Interviewer: What surface of the target, a cyclase, does this 63-residue minibinder cover?

The target sequence is MSTEDNKRLVRRLYDEGFKFSAMDEFFSPDLVYHDPPPIPGLKPGLEAIKQTFRAFASAAPEGNPVIHDLIAEGDRVVVRMTAAGMHTGELFGVPPTGKRLEMTGIVIYRFEGGKIIERWAQHDFLGLMYQLGLLSTNRHEPSPHPDQREPSAAIKAED

The starting binder is MSYEEEMARRIREIKEEVAKEPTEEMRKSLFVAKLAKIFGDPSLLAAARREYDEAAERRRAAQ

Predicted complex (target, then binder):
């Protein structure tokens, strides 16, 4: 398929908002995805990514993603986009706030036989954590005393 | 097991682990650090660690 055919498929995927009934039309059952990694204990593949999308859609169930850039070369399409929704369900342990959430991302889709067979993604999870109130952007702080900067053992222990 | 069930279990475990931290800011930033490990997101982990260390320093400076 041409680069233009692949771009049309991606545009249509985003226009339909990643509905479960349509995902088998766009994605190969042999899909390999890289980011984020699957949760330990789940079998990787198309079913795992469907469940991931369902969970986000349940927590923030509004709006189709907005495509800002759609670039194709060879068997790959790159999307720069913003996903948005109203925070009406629990997300990462945070009760619904009723606020609009937004998360930017860049996704690479690789095509074979008119279907997506591989996916890489980078999403602004940091920005999402600030929107959920799980991190703070506006801490006022004097400079710390230089000699007492012990890192917390609670964070470093798993390396 | 579904993604939702496994993630809910992980969230409960993380909330229990971070409950030991003395301030809300430290609990929240450590929570995000543990999520970042689940997501395999080193940039998020680094940001959460930095926020945690800054919150701990603010607490020490305020005492």
């Amino acid at each position: 398929m041409s680069t233009e055919d692949n771009k049309r498929l991606v545009r249509r995927l985003y226009d339909e908002g990643f509905k479960f009934s349509a995902m088998d039309e766009f994605f190969s059952p042999d899909l390999v995805y890289h980011d984020p990694p699957p949760i330990p204990g789940l079998k990787p593949g198309l079913e795992a990514i469907k469940q991931t999308f369902r969970a986000f859609a349940s927590a923030a169930p509004e709006g189709n993603p907005v495509i800002h850039d759609l670039i194709a070369e060879g068997d790959r399409v790159v999307v720069r986009m913003t996903a948005a929704g109203m925070h009406t369900g629990e997300l990462f342990g945070v009760p619904p706030t009723g606020k609009r959430l937004e998360m930017t991302g860049i996704v690479i889709y690789r095509f074979e036989g008119g279907k997506i067979i591989e996916r890489w993604a980078q999403h602004d999870f940091l920005g999402l954590m600030y929107q959920l109130g799980l991190l703070s952007t506006n801490r006022h702080e004097p400079s710390p005393h230089p000699d007492q900067r012990e890192p917390s053992a609670a964070i470093k222990a798993e390396d | 097991m579904s993604y939702e069930e496994e993630m809910a279990r992980r969230i409960r475990e993380i909330k229990e682990e971070v409950a030991k931290e003395p301030t809300e800011e430290m609990r929240k930033s450590l929570f995000v650090a543990k999520l970042a490990k689940i997501f395999g997101d080193p940039s998020l982990l680094a940001a959460a660690r930095r926020e945690y260390d800054e919150a701990a320093e603010r607490r020490r400076a305020a005492q």

Designer: A largely hydrophobic one. Binder helix 1 lies against target I39, A55 and F92, helix 2 against target F92, M129 and L134, and helix 3 against target F125, L126 and I155. Nothing here is measured: the structures and all effects on binding are a model's predictions. Each round is compared with the best design so far, the reference.

Interviewer: Round 1 is M1A/E57Y. Binder M1 grazes target L42 and Q51, and binder E57 has no steady partner. What happens?

Designer: The ranking hardly moves, so neither substitution is kept. Binder A1 grazes the same residues, while Y57 meets target P144, a contact that apparently adds little.

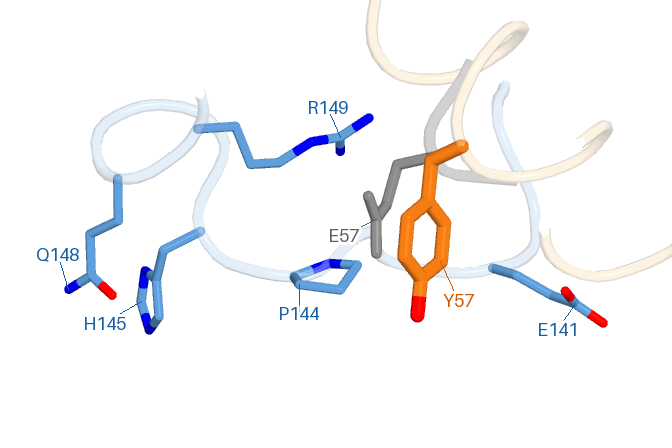
E57Y, with the old side chain gray, the new one orange and target residues, including P144 and H145, blue. These views use one predicted model apiece and draw its polar contacts as dashes; a bond that most other predictions lack is treated as absent in the text.

Interviewer: Binder E6, in helix 1, rests against target I39. What does E6Y do in round 2?

Designer: It makes the design far less likely to bind, by the model, and is dropped. The binder cannot be placed reliably, so there are no contacts to explain why.

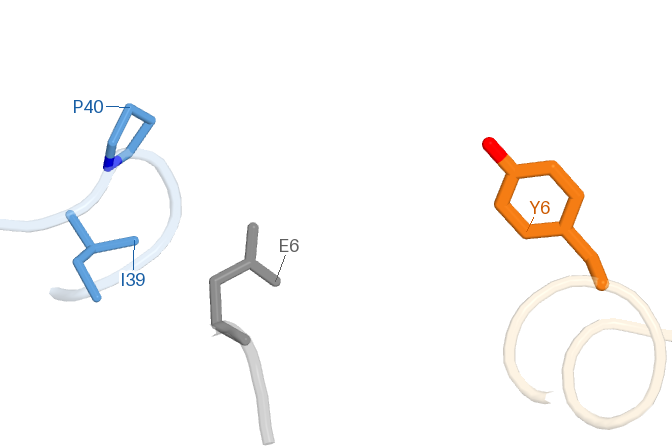
E6Y overlaid on the earlier pose, beside target I39 and P40.

Interviewer: Round 3 is Y3F. In helix 1, binder Y3 touches target I39, L42, Q51, T52 and A55, with a backbone hydrogen bond to Q51. How does phenylalanine compare?

Designer: It ranks lower, and tyrosine stays. The binding arrangement becomes uncertain. Only a hydroxyl is removed, which suggests that the ring's polar tip matters.

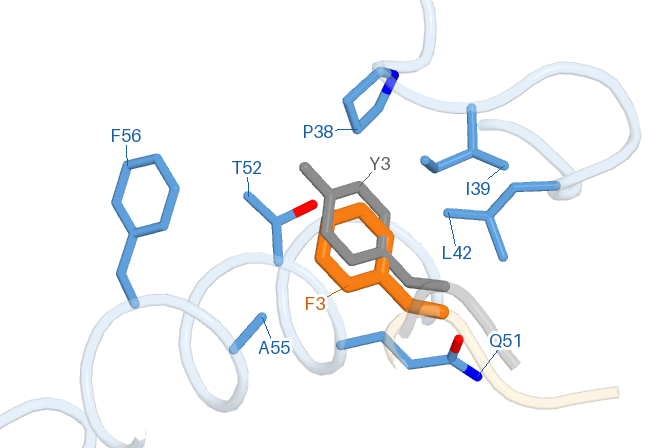
Y3F among target I39, L42, Q51, T52 and A55.

Interviewer: What about A48P in round 4? Binder A48, in helix 3, only brushes target L135.

Designer: It is expected to hurt badly and is discarded. No dependable pose emerges. Proline lacks the backbone NH that a helix needs, so it probably distorts helix 3.

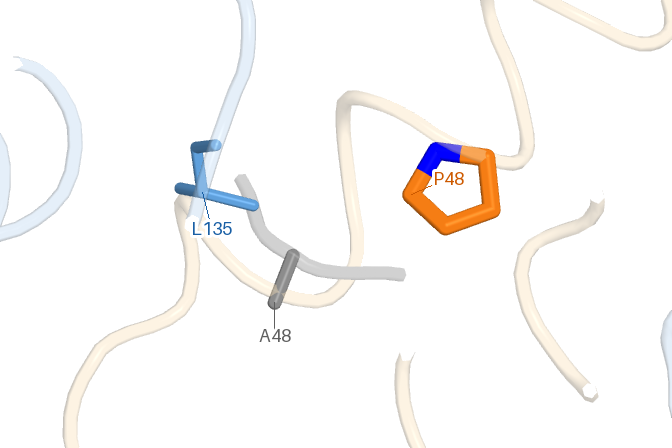
A48P overlaid on the earlier pose, near target L135.

Interviewer: Round 5 is Y3F/K15R. Binder Y3 sits by target I39 and Q51, while binder K15, further along helix 1, touches target G93 and hydrogen-bonds to its backbone. And the result?

Designer: The pair ranks lower and is left behind. Its placement is unclear. Y3F alone also ranks lower, so arginine cannot be singled out.

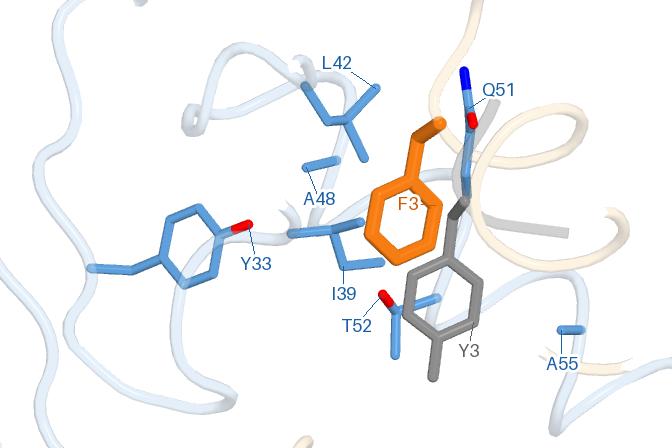
Y3F with target I39, L42, A48 and Q51.

Interviewer: Binder F31, in helix 2, leans on target L134. How does F31L fare in round 6?

Designer: It ranks far higher and becomes the reference. Leucine still meets target L134, but the pose shifts. Binder K15 gains a salt bridge with target E90, binder K37 hydrogen-bonds to the backbone of target K156, and binder Y3 trades target T52 for target A48. Binder A47 loses target L126. The smaller side chain may let the whole binder settle more comfortably.

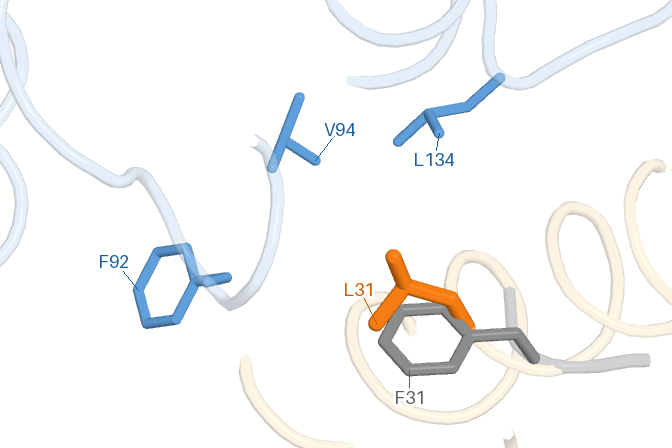
F31L beside target F92, V94 and L134.

Interviewer: Round 7 is R49W/Y52E, in helix 3. Binder R49 touches target I155 and A157, hydrogen-bonding to the I155 backbone, and binder Y52 touches target S152 and I155. What follows?

Designer: By the model, binding becomes much less likely, so the reference stands. The pose is unresolved. Losing arginine's hydrogen bond could matter, as could putting a charge beside an isoleucine, but the effects cannot be separated.

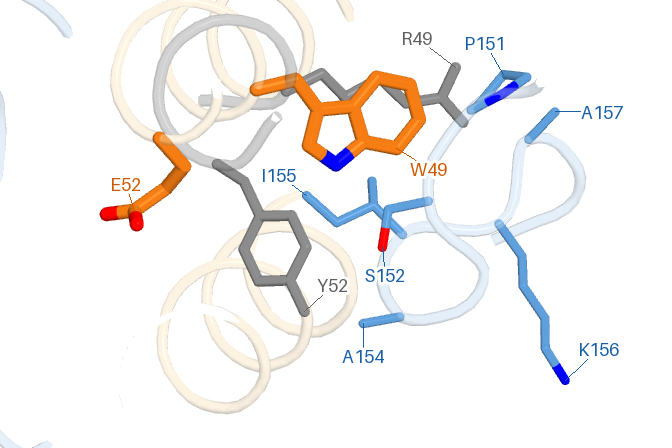
R49W/Y52E overlaid on the earlier pose, near target S152, I155 and A157.

Interviewer: Binder A48 now just skims target I155. What does A48G do in round 8?

Designer: It ranks about level, and alanine stays. Glycine skims the same residue, though binder E51 stops packing against target S136. The methyl seems dispensable, which fits proline's problem lying in the backbone.

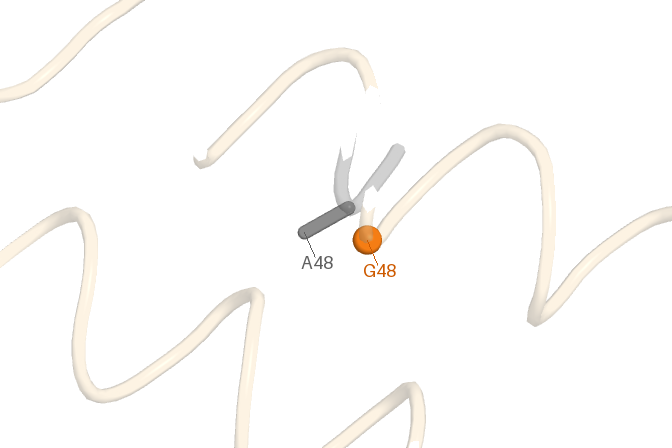
A48G, with no target residue close enough to be drawn.

Interviewer: Round 9 is K28G/F39I, in helix 2. Binder K28 hydrogen-bonds to the backbone of target G133 and lies along L134. Binder F39 contacts target F92 and F125. How does it go?

Designer: The design ranks far lower, and neither is kept. It has no trustworthy pose. Glycine removes the side chain that reaches the target, and beta-branched isoleucine may fit poorly; either or both could be responsible.

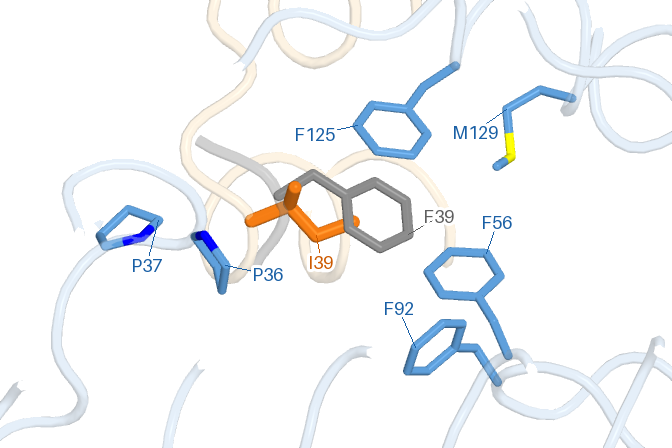
F39I overlaid on the earlier pose, among target F92, F125 and M129.

Interviewer: Round 10 brings Y3F to the F31L reference, where binder Y3 touches target I39, L42, E47 and A48. What is the prediction?

Designer: It is expected to hurt here too, and is dropped. Phenylalanine meets target I39, L42, A48 and Q51, with a backbone hydrogen bond to Q51, while binder K37 loses its bond to target K156. The hydroxyl may influence how the binder sits, though the contacts show no specific partner for it.

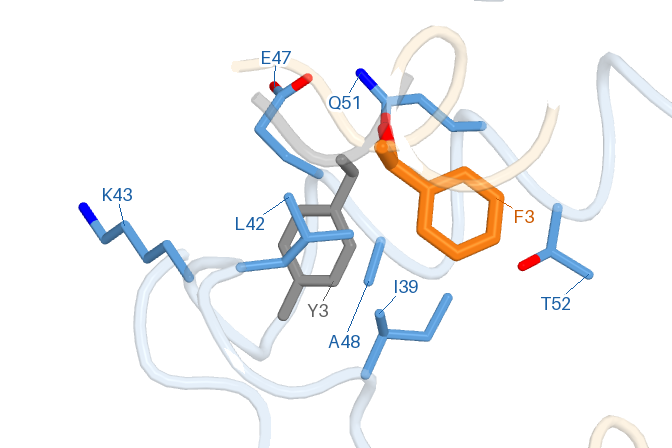
Y3F near target I39, L42, E47, A48 and Q51.

Interviewer: And Y3F/E6R in round 11? Both binder residues currently touch target I39 and L42.

Designer: That ranks lower, leaving the reference unchanged. Binder F3 meets target P38, I39, L42 and Q51, while R6 keeps only target L42. Binder M7 and I38 gain target F92 and P38, respectively. Y3F could account for the drop, and arginine does not rescue it.

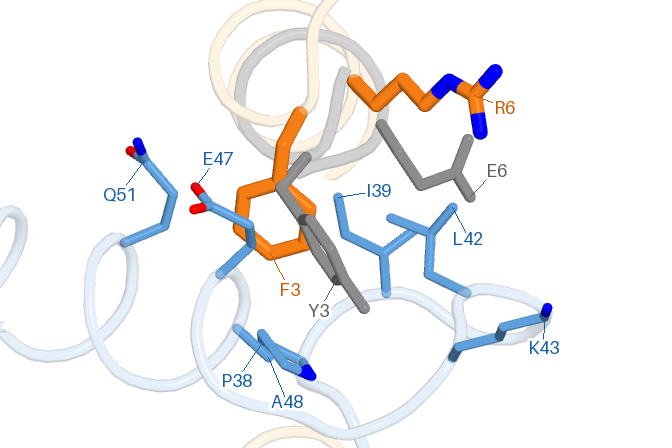
Y3F/E6R with target P38, I39, L42 and Q51.

Interviewer: Round 12 applies E6Y to this reference, with binder E6 against target I39 and L42. What comes of it?

Designer: The design is more likely to bind, by the model, and becomes the reference. Tyrosine lies against target I39 and P40, plausibly because a ring covers these nonpolar side chains better than glutamate. Binder Y3 moves from target L42 and A48 to T52 and A55, binder M7 gains target F92, and binder E4 loses a salt bridge with target R54. Only F31L distinguishes this from round 2, so its shifted pose may be what accommodates the ring.

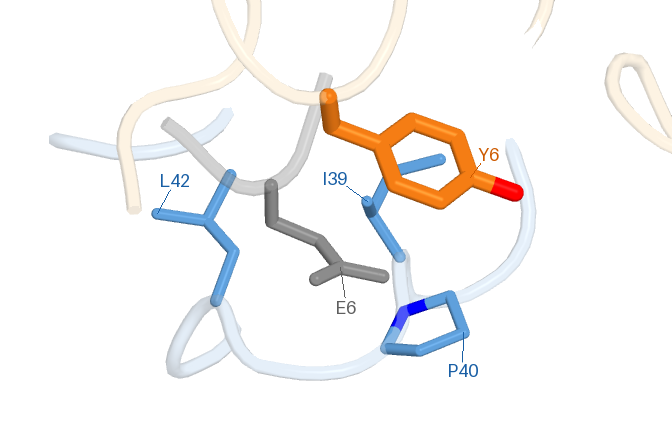
E6Y beside target I39, P40 and L42.

Interviewer: Round 13 is K28I. Binder K28 still bonds to the backbone of target G133 and touches L134. How does isoleucine do?

Designer: It ranks far lower, so lysine stays. The model finds no convincing placement. Isoleucine's side chain cannot donate that hydrogen bond, a loss that may also contribute in round 9.

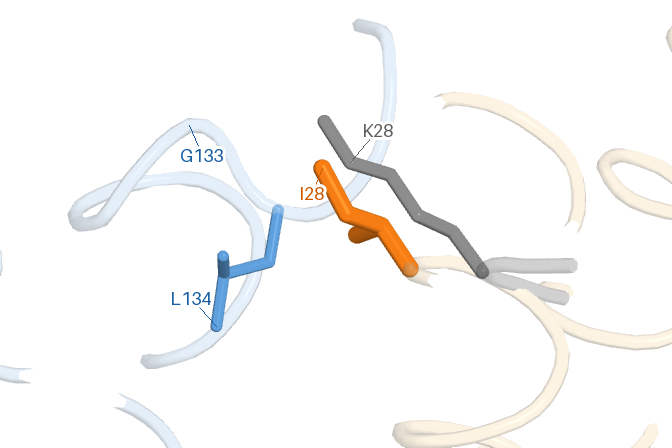
K28I next to target G133 and L134.

Interviewer: Round 14 is F39M/E51V. Binder F39 contacts target F92 and F125. Binder E51, in helix 3, touches target L135 and S136 and hydrogen-bonds to the S136 backbone. What is their effect?

Designer: Together they are expected to help, and both enter the reference. Methionine keeps target F92 and F125 and adds M129, which binder L35 gives up. Valine touches only target L135. Flexible methionine may fit this hydrophobic patch better, and valine may suit a leucine neighbour, but neither can be credited alone.

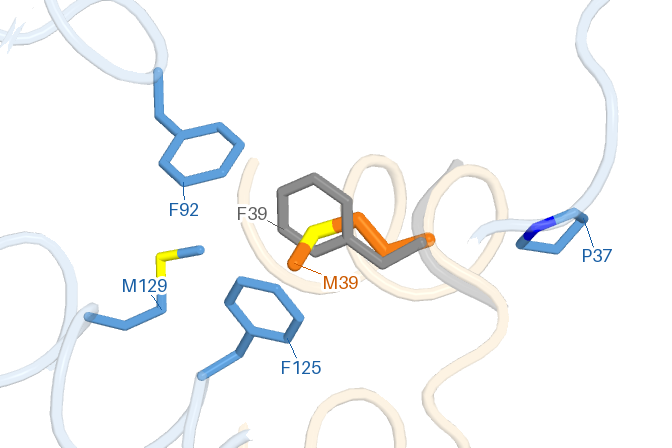
F39M among target P37, F92, F125 and M129.

Interviewer: Binder Y6 covers target I39 and P40. What about Y6F in round 15?

Designer: It is about as likely to bind, by the model, and tyrosine remains. Phenylalanine makes the same contacts, so the ring seems sufficient here, unlike at binder position 3.

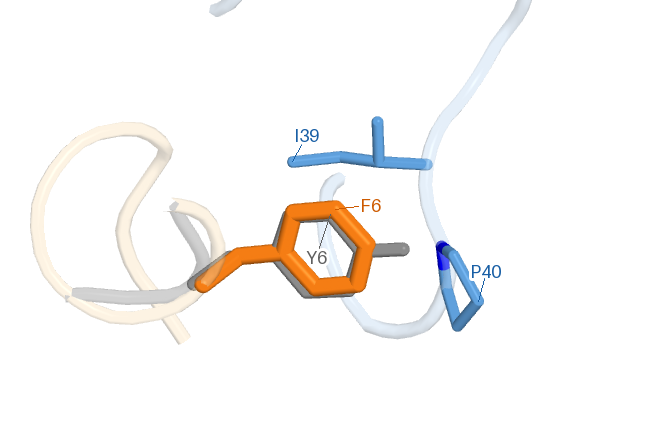
Y6F against target I39 and P40.

Interviewer: Round 16 is K28R, at the binder lysine that meets target G133 and L134. Where does it land?

Designer: It ranks about the same and is not adopted. Arginine preserves both the hydrogen bond and the packing, suggesting that either long donor serves.

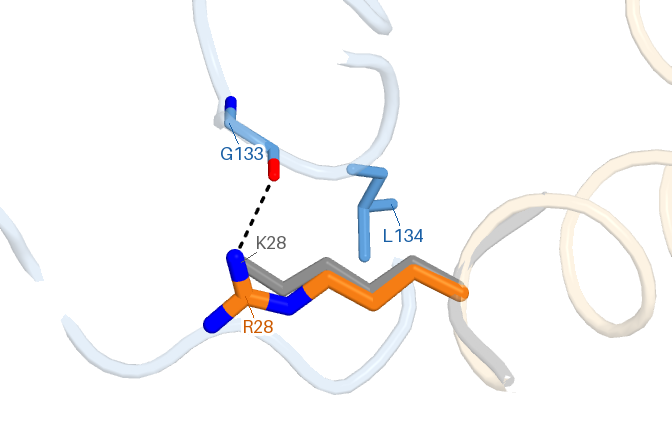
K28R near target G133 and L134, with the old binder overlaid on the new pose.

Interviewer: Which design comes out best overall?

Designer: The one carrying E6Y/F31L/F39M/E51V, which ranks far higher than the start and has a confidently predicted interface.

Its sequence is MSYEEYMARRIREIKEEVAKEPTEEMRKSLLVAKLAKIMGDPSLLAAARRVYDEAAERRRAAQ

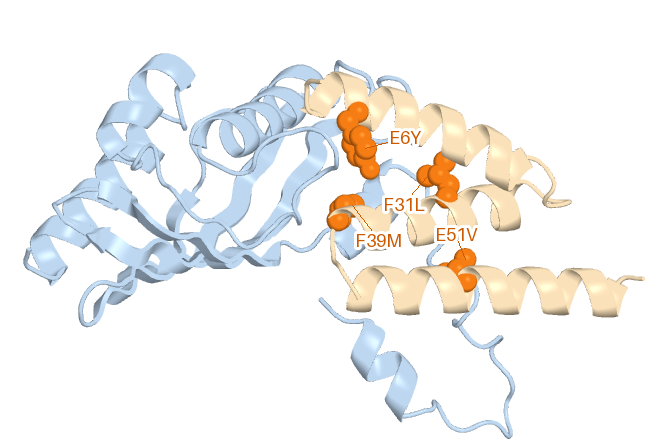
The whole final complex, with the target pale blue, the binder pale orange and the side chains that differ from the start as orange spheres.

Interviewer: What does this target want from a binder?

Designer: The predictions favor a hydrophobic face with hydrogen bonds to the target's loop backbones. Binder L31, V32, L35, M39, L44, A47 and V51 cover target F92, F125, L126, M129, L134 and L135. Leucine is strongly preferred to phenylalanine at binder position 31, while M39 and V51 are supported only as a pair.

Near target I39, the predictions favor tyrosine at binder position 3 and, once L31 is present, an aromatic ring at 6. Binder position 28 calls for a long donor, lysine or arginine, to reach the backbone of target G133, much as binder K15 reaches target G93.

In the binder, they argue against phenylalanine at 3, isoleucine at 28, proline at 48, and the pairs K28G/F39I and R49W/Y52E.